Reshaping a nanobody against acetolactate synthase

The target, acetolactate synthase: MKLAAALVLAATPALAIDVPSGQPVDLQEVLVDEIGAETWLRFRFTAPQIARDGGHIGHAQAGPDMAFLCDTLVIPYMAQYALAGDMIVISLADRVTEFGAVDPDATQFFEAFRVNGDTCIWEAL

The starting nanobody: EVQLVESGGGLVQPGGSLRLSCTASGMISRISAMGWYRQAPGNQRELAATIFGSGRTMYADSVKGRFTISRDKNTVYLQMNSLKPEDTAVYYCHLFLLDPLGEFQSYWGQGTQVTVSS

A model of the two together, with the target as the first chain:
């Protein structure tokens, strides 16, 4: 009989972004956007479940997801890459989108934050 | 190589209490968040409570005021008071960290069942 020595492959770390709603989220890109005298850091994510067709995540659930991403991902990312910004903008889109392009079929949510120490402070825009 | 060991689940009557614990071991770099997600049958896994590297906490609205999260080094605790039947779920320990190469890593425990039933 074959004796498969249990080759226990340790679970490899998954590059997964987990958020409070449980929806799948992926980082698309990080942009440094100069607006007048301010530097805005834009963290752009995809989140298919916010789609108007076939999705079920609305802004009420997505808002806490974006706040969570700010504290768990944006803060450490800024520290790791020595980035500074006057404003943090986190966006979710139901599909990959080009920044600045209009896609009338795409659903997009966003929130803005300022950083105070290791904490993101929500900012009404 | 990172492992999460959970304990503390079980069966409890409504109004009762449980305390969950989870210890992270292995090559633990900078912890960005450590906490608990839960999944009831037929639902998506969702956050119950998390504590960030800064010490700030976040709770689901449904548990706020009843659950308390705390962390001591690589161990996170969830004190669950005034438990209700709707708290019945599998509770998963979650670790989110930034490794030295600048990549984010997400790790999950095996899950522990919490059942609130009369």

The modelled site combined a helical face of the target, including F68, D71, T72, L73 and P76, with a stretch around D18 and a patch around T119. The nanobody's CDR loops covered the helical face, while its framework lay along target V19 and P20. Residues are numbered sequentially along each chain, not by an antibody scheme, and every swap is in the binder. All structures and binding outcomes here were predicted by computation, not measured.

1. F52M, in CDR2, was predicted to be strongly advantageous and gave us the working design. The phenylalanine had rested against target F68, D71 and T72; methionine kept D71 and T72, while binder M58 traded target A67 for P20. A flexible chain may have settled against the helix more easily than a rigid ring.

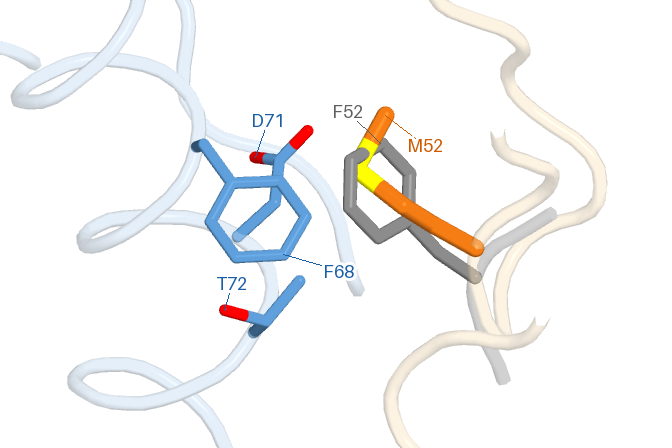
F52M beside target F68, D71 and T72, with the old side chain gray, the new one orange and target residues blue. These views use one predicted model apiece and draw its polar contacts as dashes; the text goes by what most predictions agree on, which may be fewer bonds.

2. With S106N, in CDR3, predicted affinity decreased, so serine stayed. Serine had hydrogen-bonded to both target D18 and the backbone of target A16. Asparagine held only the A16 bond, suggesting that polarity needed the right geometry here.

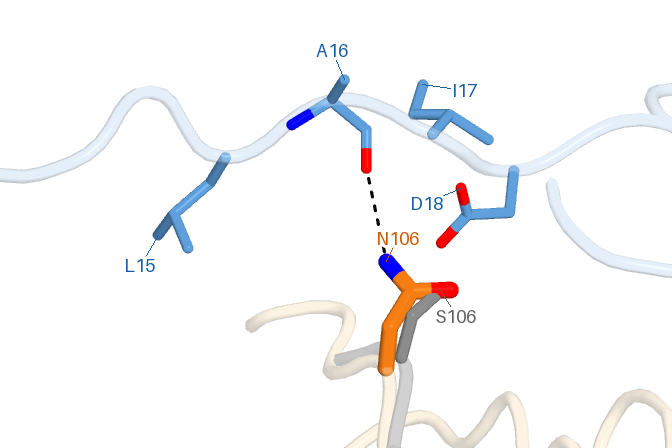
S106N with target L15, A16, I17 and D18.

3. S54N+S106Q was predicted to stabilize the complex, and both swaps entered the working design. In CDR2, S54 had simply leaned on target D118; asparagine added hydrogen bonds to that residue's backbone and to target D71. Glutamine at 106 kept serine's hydrogen bonds and also reached the D18 backbone. Either swap, or both, could have supplied the gain.

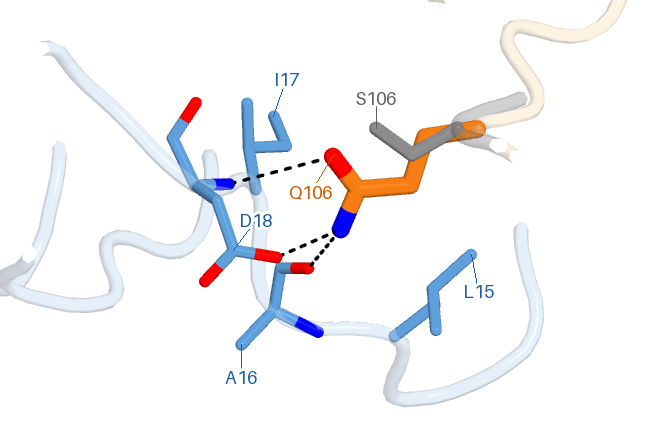
S106Q with target L15, A16, I17 and D18.

4. The predicted effect of Q106G was negative, and glutamine was retained. Glycine lost the hydrogen bonds to target A16 and D18 and only grazed the aspartate. Binder H94 picked up a bond to D18, apparently too little to compensate.

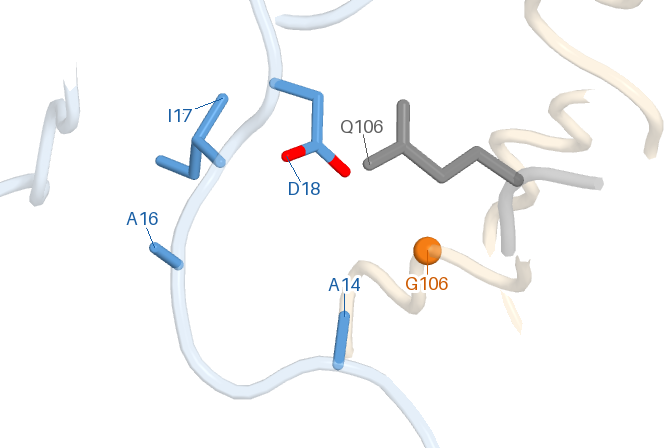
Q106G with target A14, A16, I17 and D18.

5. Q105I, next door in CDR3, was predicted to be tolerated, with about the same binding, and was not adopted. Glutamine had only brushed target L15, and isoleucine found no lasting partner, so this side chain probably contributed little.

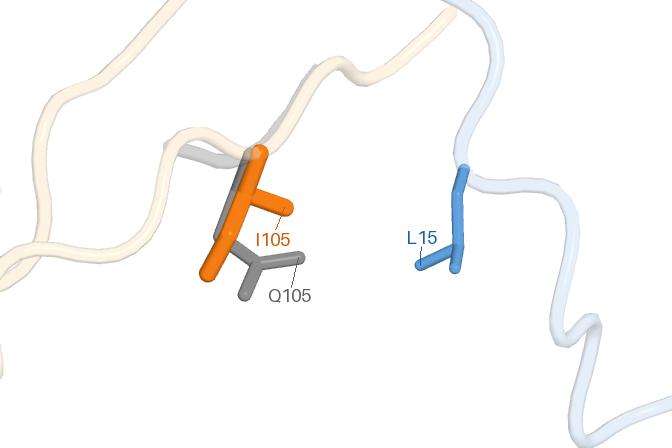
Q105I near target L15.

6. F104K, also in CDR3, was predicted to be severely damaging and was dropped. The ring had lain across target L73, P76 and Y77, whereas the lysine variant could not be placed reliably. A charged side chain was probably a poor match for that largely nonpolar patch.

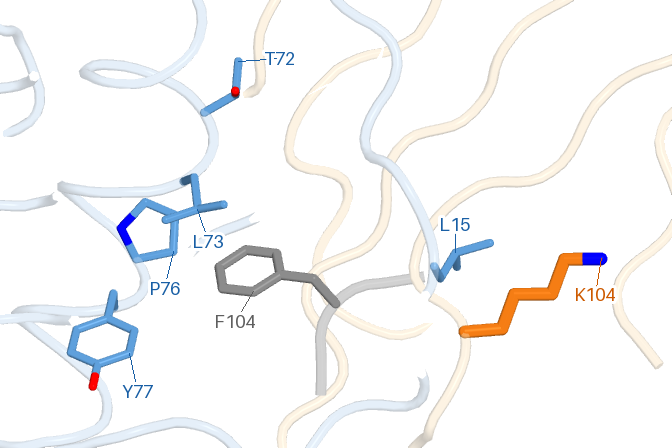
F104K laid onto the earlier design's pose, with target L15, T72, L73, P76 and Y77.

7. For Q106H, predicted affinity decreased sharply, and glutamine stayed. No dependable model of the complex emerged. Histidine can form hydrogen bonds, but its stiff ring may have been unable to reproduce glutamine's links to target A16 and D18.

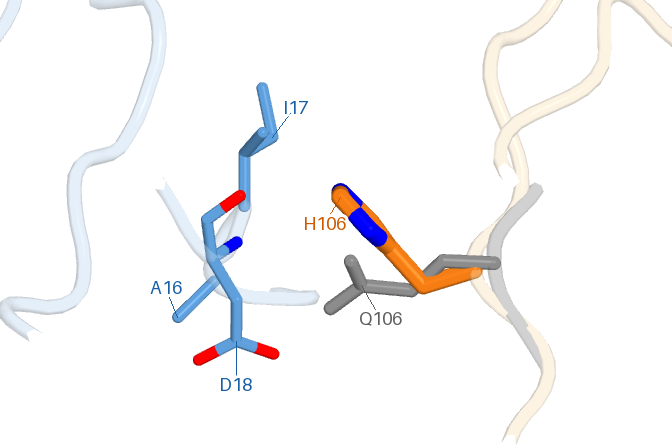
Q106H laid onto the earlier design's pose, with target A16, I17 and D18.

8. The N54Y+F104V variant was predicted to bind far more weakly and was discarded. Its placement was uncertain. Tyrosine put bulk where asparagine had bonded to target D71 and D118, and valine offered less surface for target L73, P76 and Y77. Either change could have been responsible.

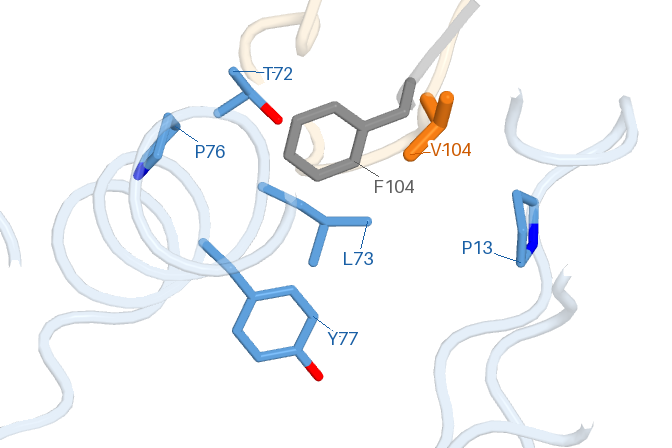
F104V with target P13, T72, L73, P76 and Y77.

9. R56Q, in CDR2, was predicted to destabilize the complex greatly, so arginine remained. It had formed a salt bridge with target D71, rested on T119 and hydrogen-bonded to the C120 backbone. The shorter, neutral glutamine yielded no trustworthy binding arrangement, suggesting that charge, reach or both mattered.

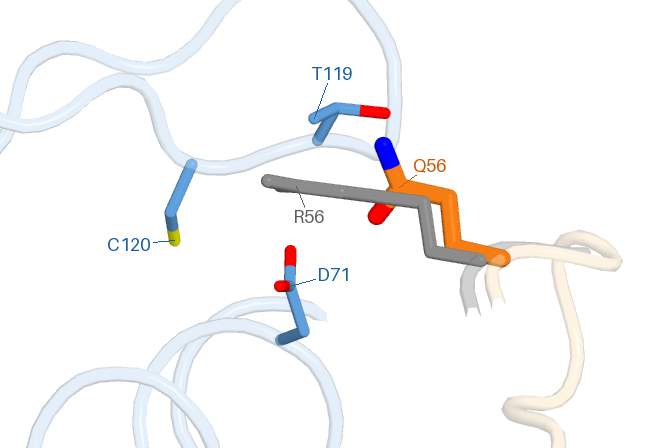
R56Q laid onto the earlier design's pose, with target D71, T119 and C120.

10. M52I+E103T had a strongly negative predicted effect, and neither swap was kept. The variant could not be positioned with confidence. Branched isoleucine may have fitted target D71 and T72 less well than methionine. Binder E103, in CDR3, had scarcely met target P13, but its replacement also removed a charge, so the cause stayed open.

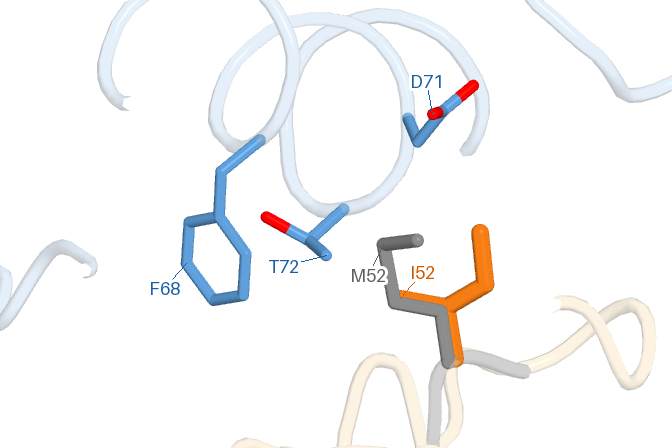
M52I with target F68, D71 and T72.

11. S32K+F96Y was predicted to be highly damaging and was set aside. In CDR1, S32 had hydrogen-bonded to the backbone of target T72; in CDR3, F96 had nestled among target I17, T72 and L73. The variant had no reliable modelled position. The added charge or the added hydroxyl might have been hard to bury, and this trial could not separate them.

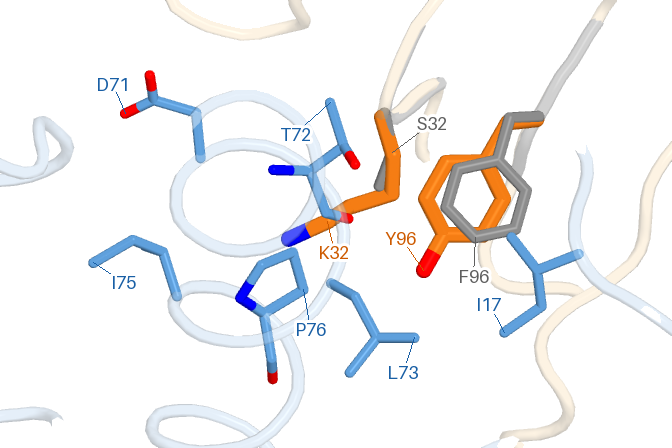
S32K+F96Y laid onto the earlier design's pose, with target I17, D71, T72, L73, I75 and P76.

12. With S32L, predicted affinity increased, and leucine joined the working design. It exchanged serine's contacts with target T72 for packing against target P76. Binder M52 also gained target F68, F104 gained P13 and Q106 gained L15, though binder N54 lost its bond to D71. Better nonpolar packing plausibly outweighed the lost hydrogen bonds.

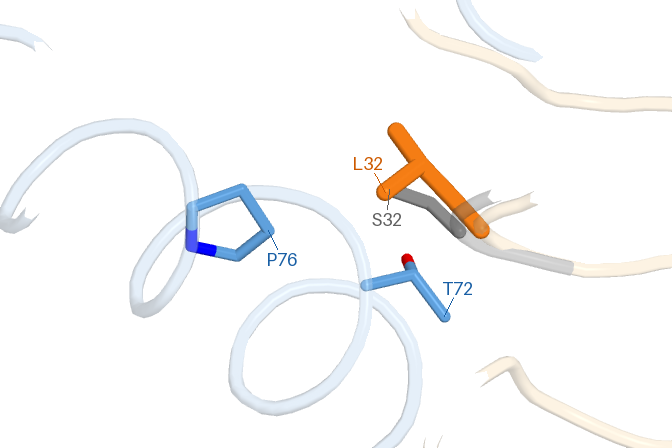
S32L with target T72 and P76.

13. The F96L variant was predicted to bind much more weakly, so phenylalanine stayed. Leucine still met target I17 but no longer T72 or L73, and binder F104 slipped off target P13 and P76. The larger ring seemed to bridge the I17 strand and the helix while supporting nearby contacts.

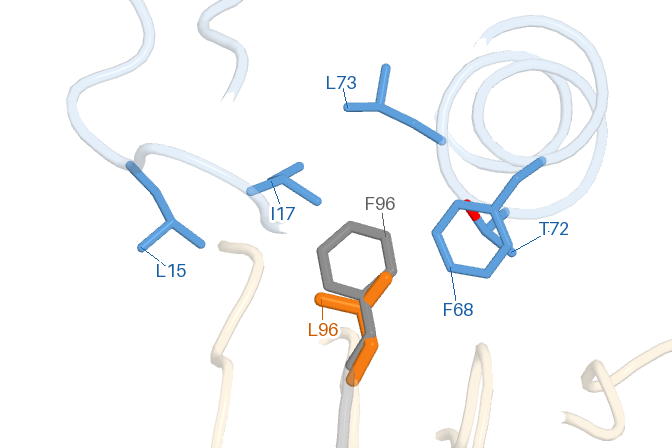
F96L with target L15, I17, F68, T72 and L73.

14. Q106Y was predicted to destabilize the complex substantially and was not kept. Tyrosine lay against target I17 and D18 but made none of glutamine's hydrogen bonds, and binder F96 lost target I17. As with asparagine and glycine, a weaker prediction accompanied the loss of hydrogen bonding to D18.

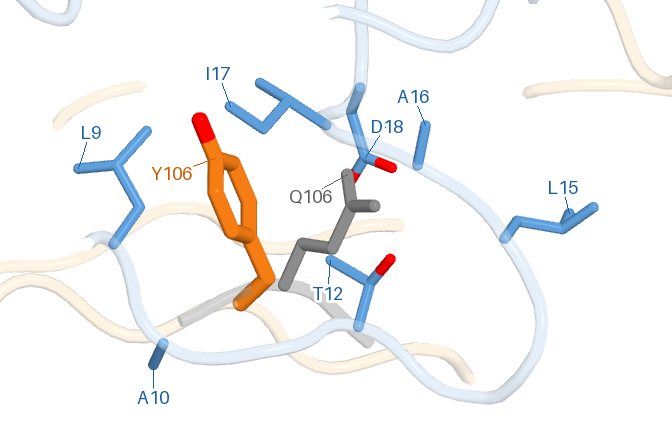
Q106Y with target L9, A10, T12, L15, A16, I17 and D18.

15. For F96L+L98F, the predicted effect was strongly negative, and the working design stood. Leucine at 96 touched target I17, F68 and L73 but not T72. In CDR3, L98 had only skimmed target P76 and Q80; phenylalanine pressed against both and Y77. However, binder F104 lost target P13 and P76, and binder G102 lost its bond to Q80. The new ring did not rescue F96L, and its effect alone remained unknown.

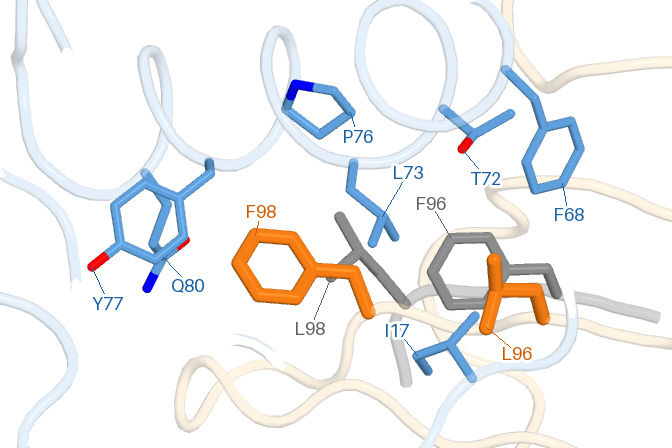
F96L+L98F with target I17, F68, T72, L73, P76, Y77 and Q80.

16. R30M+H94R was predicted to be very damaging and was left behind. Binder R30, in CDR1, had made only glancing contact with target P76, as had H94, at the base of CDR3, with target D18. No credible complex was obtained, and those faint contacts did not explain why.

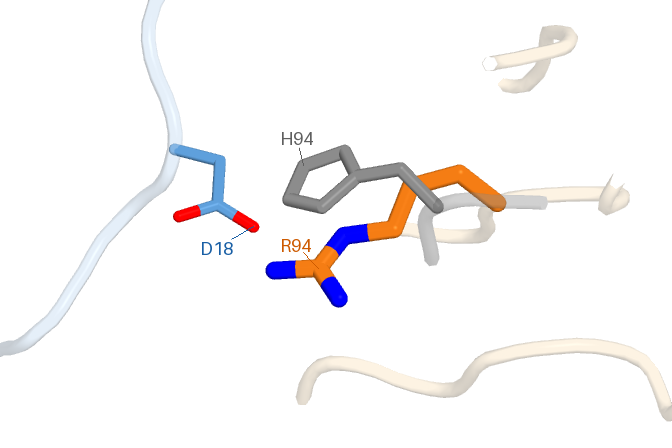
H94R near target D18.

17. G102K, in CDR3, lowered predicted affinity, so glycine was kept. The backbone hydrogen bond to target Q80 survived, leaving the result unexplained by contacts. The loop may have needed glycine's conformational freedom.

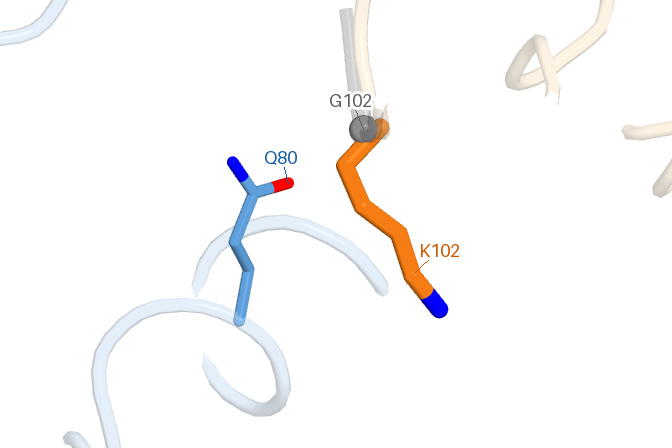
G102K near target Q80.

The best design came from trial 12. It carried S32L+F52M+S54N+S106Q and was predicted to bind far more tightly than the start, with a confidently modelled interface.

The final sequence: EVQLVESGGGLVQPGGSLRLSCTASGMISRILAMGWYRQAPGNQRELAATIMGNGRTMYADSVKGRFTISRDKNTVYLQMNSLKPEDTAVYYCHLFLLDPLGEFQQYWGQGTQVTVSS

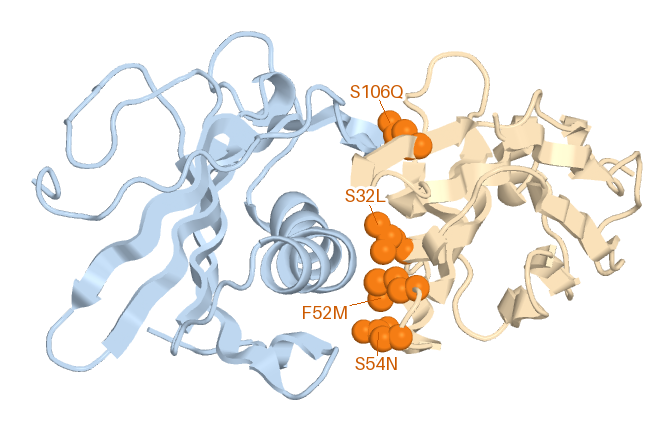
The whole final complex, with the target pale blue, the binder pale orange and side chains that differ from the start as orange spheres.

So what did this target want from a binder? On its helical face, the predictions favored nonpolar side chains of particular shapes: leucine at 32 against target P76, methionine at 52 against F68 and T72, phenylalanine at 96 among I17, T72 and L73, and phenylalanine at 104 across L73, P76 and Y77.

Around that core, they favored well-placed polar groups: arginine at 56 for target D71 and the C120 backbone, and glutamine at 106 for target D18 and the A16 backbone. Asparagine at 54 bonded to the target D118 backbone, though its own benefit was never isolated. Binder framework residues Y37, Q44, L47 and W108, along with A33, T50 and M58, also carried contacts but went untested.

The predictions argued against shrinking 96 to leucine, putting lysine at 102 or 104, replacing R56 with glutamine, and placing a ring, glycine or asparagine at 106. At that last position, they favored a side chain able to hydrogen-bond to both target A16 and D18.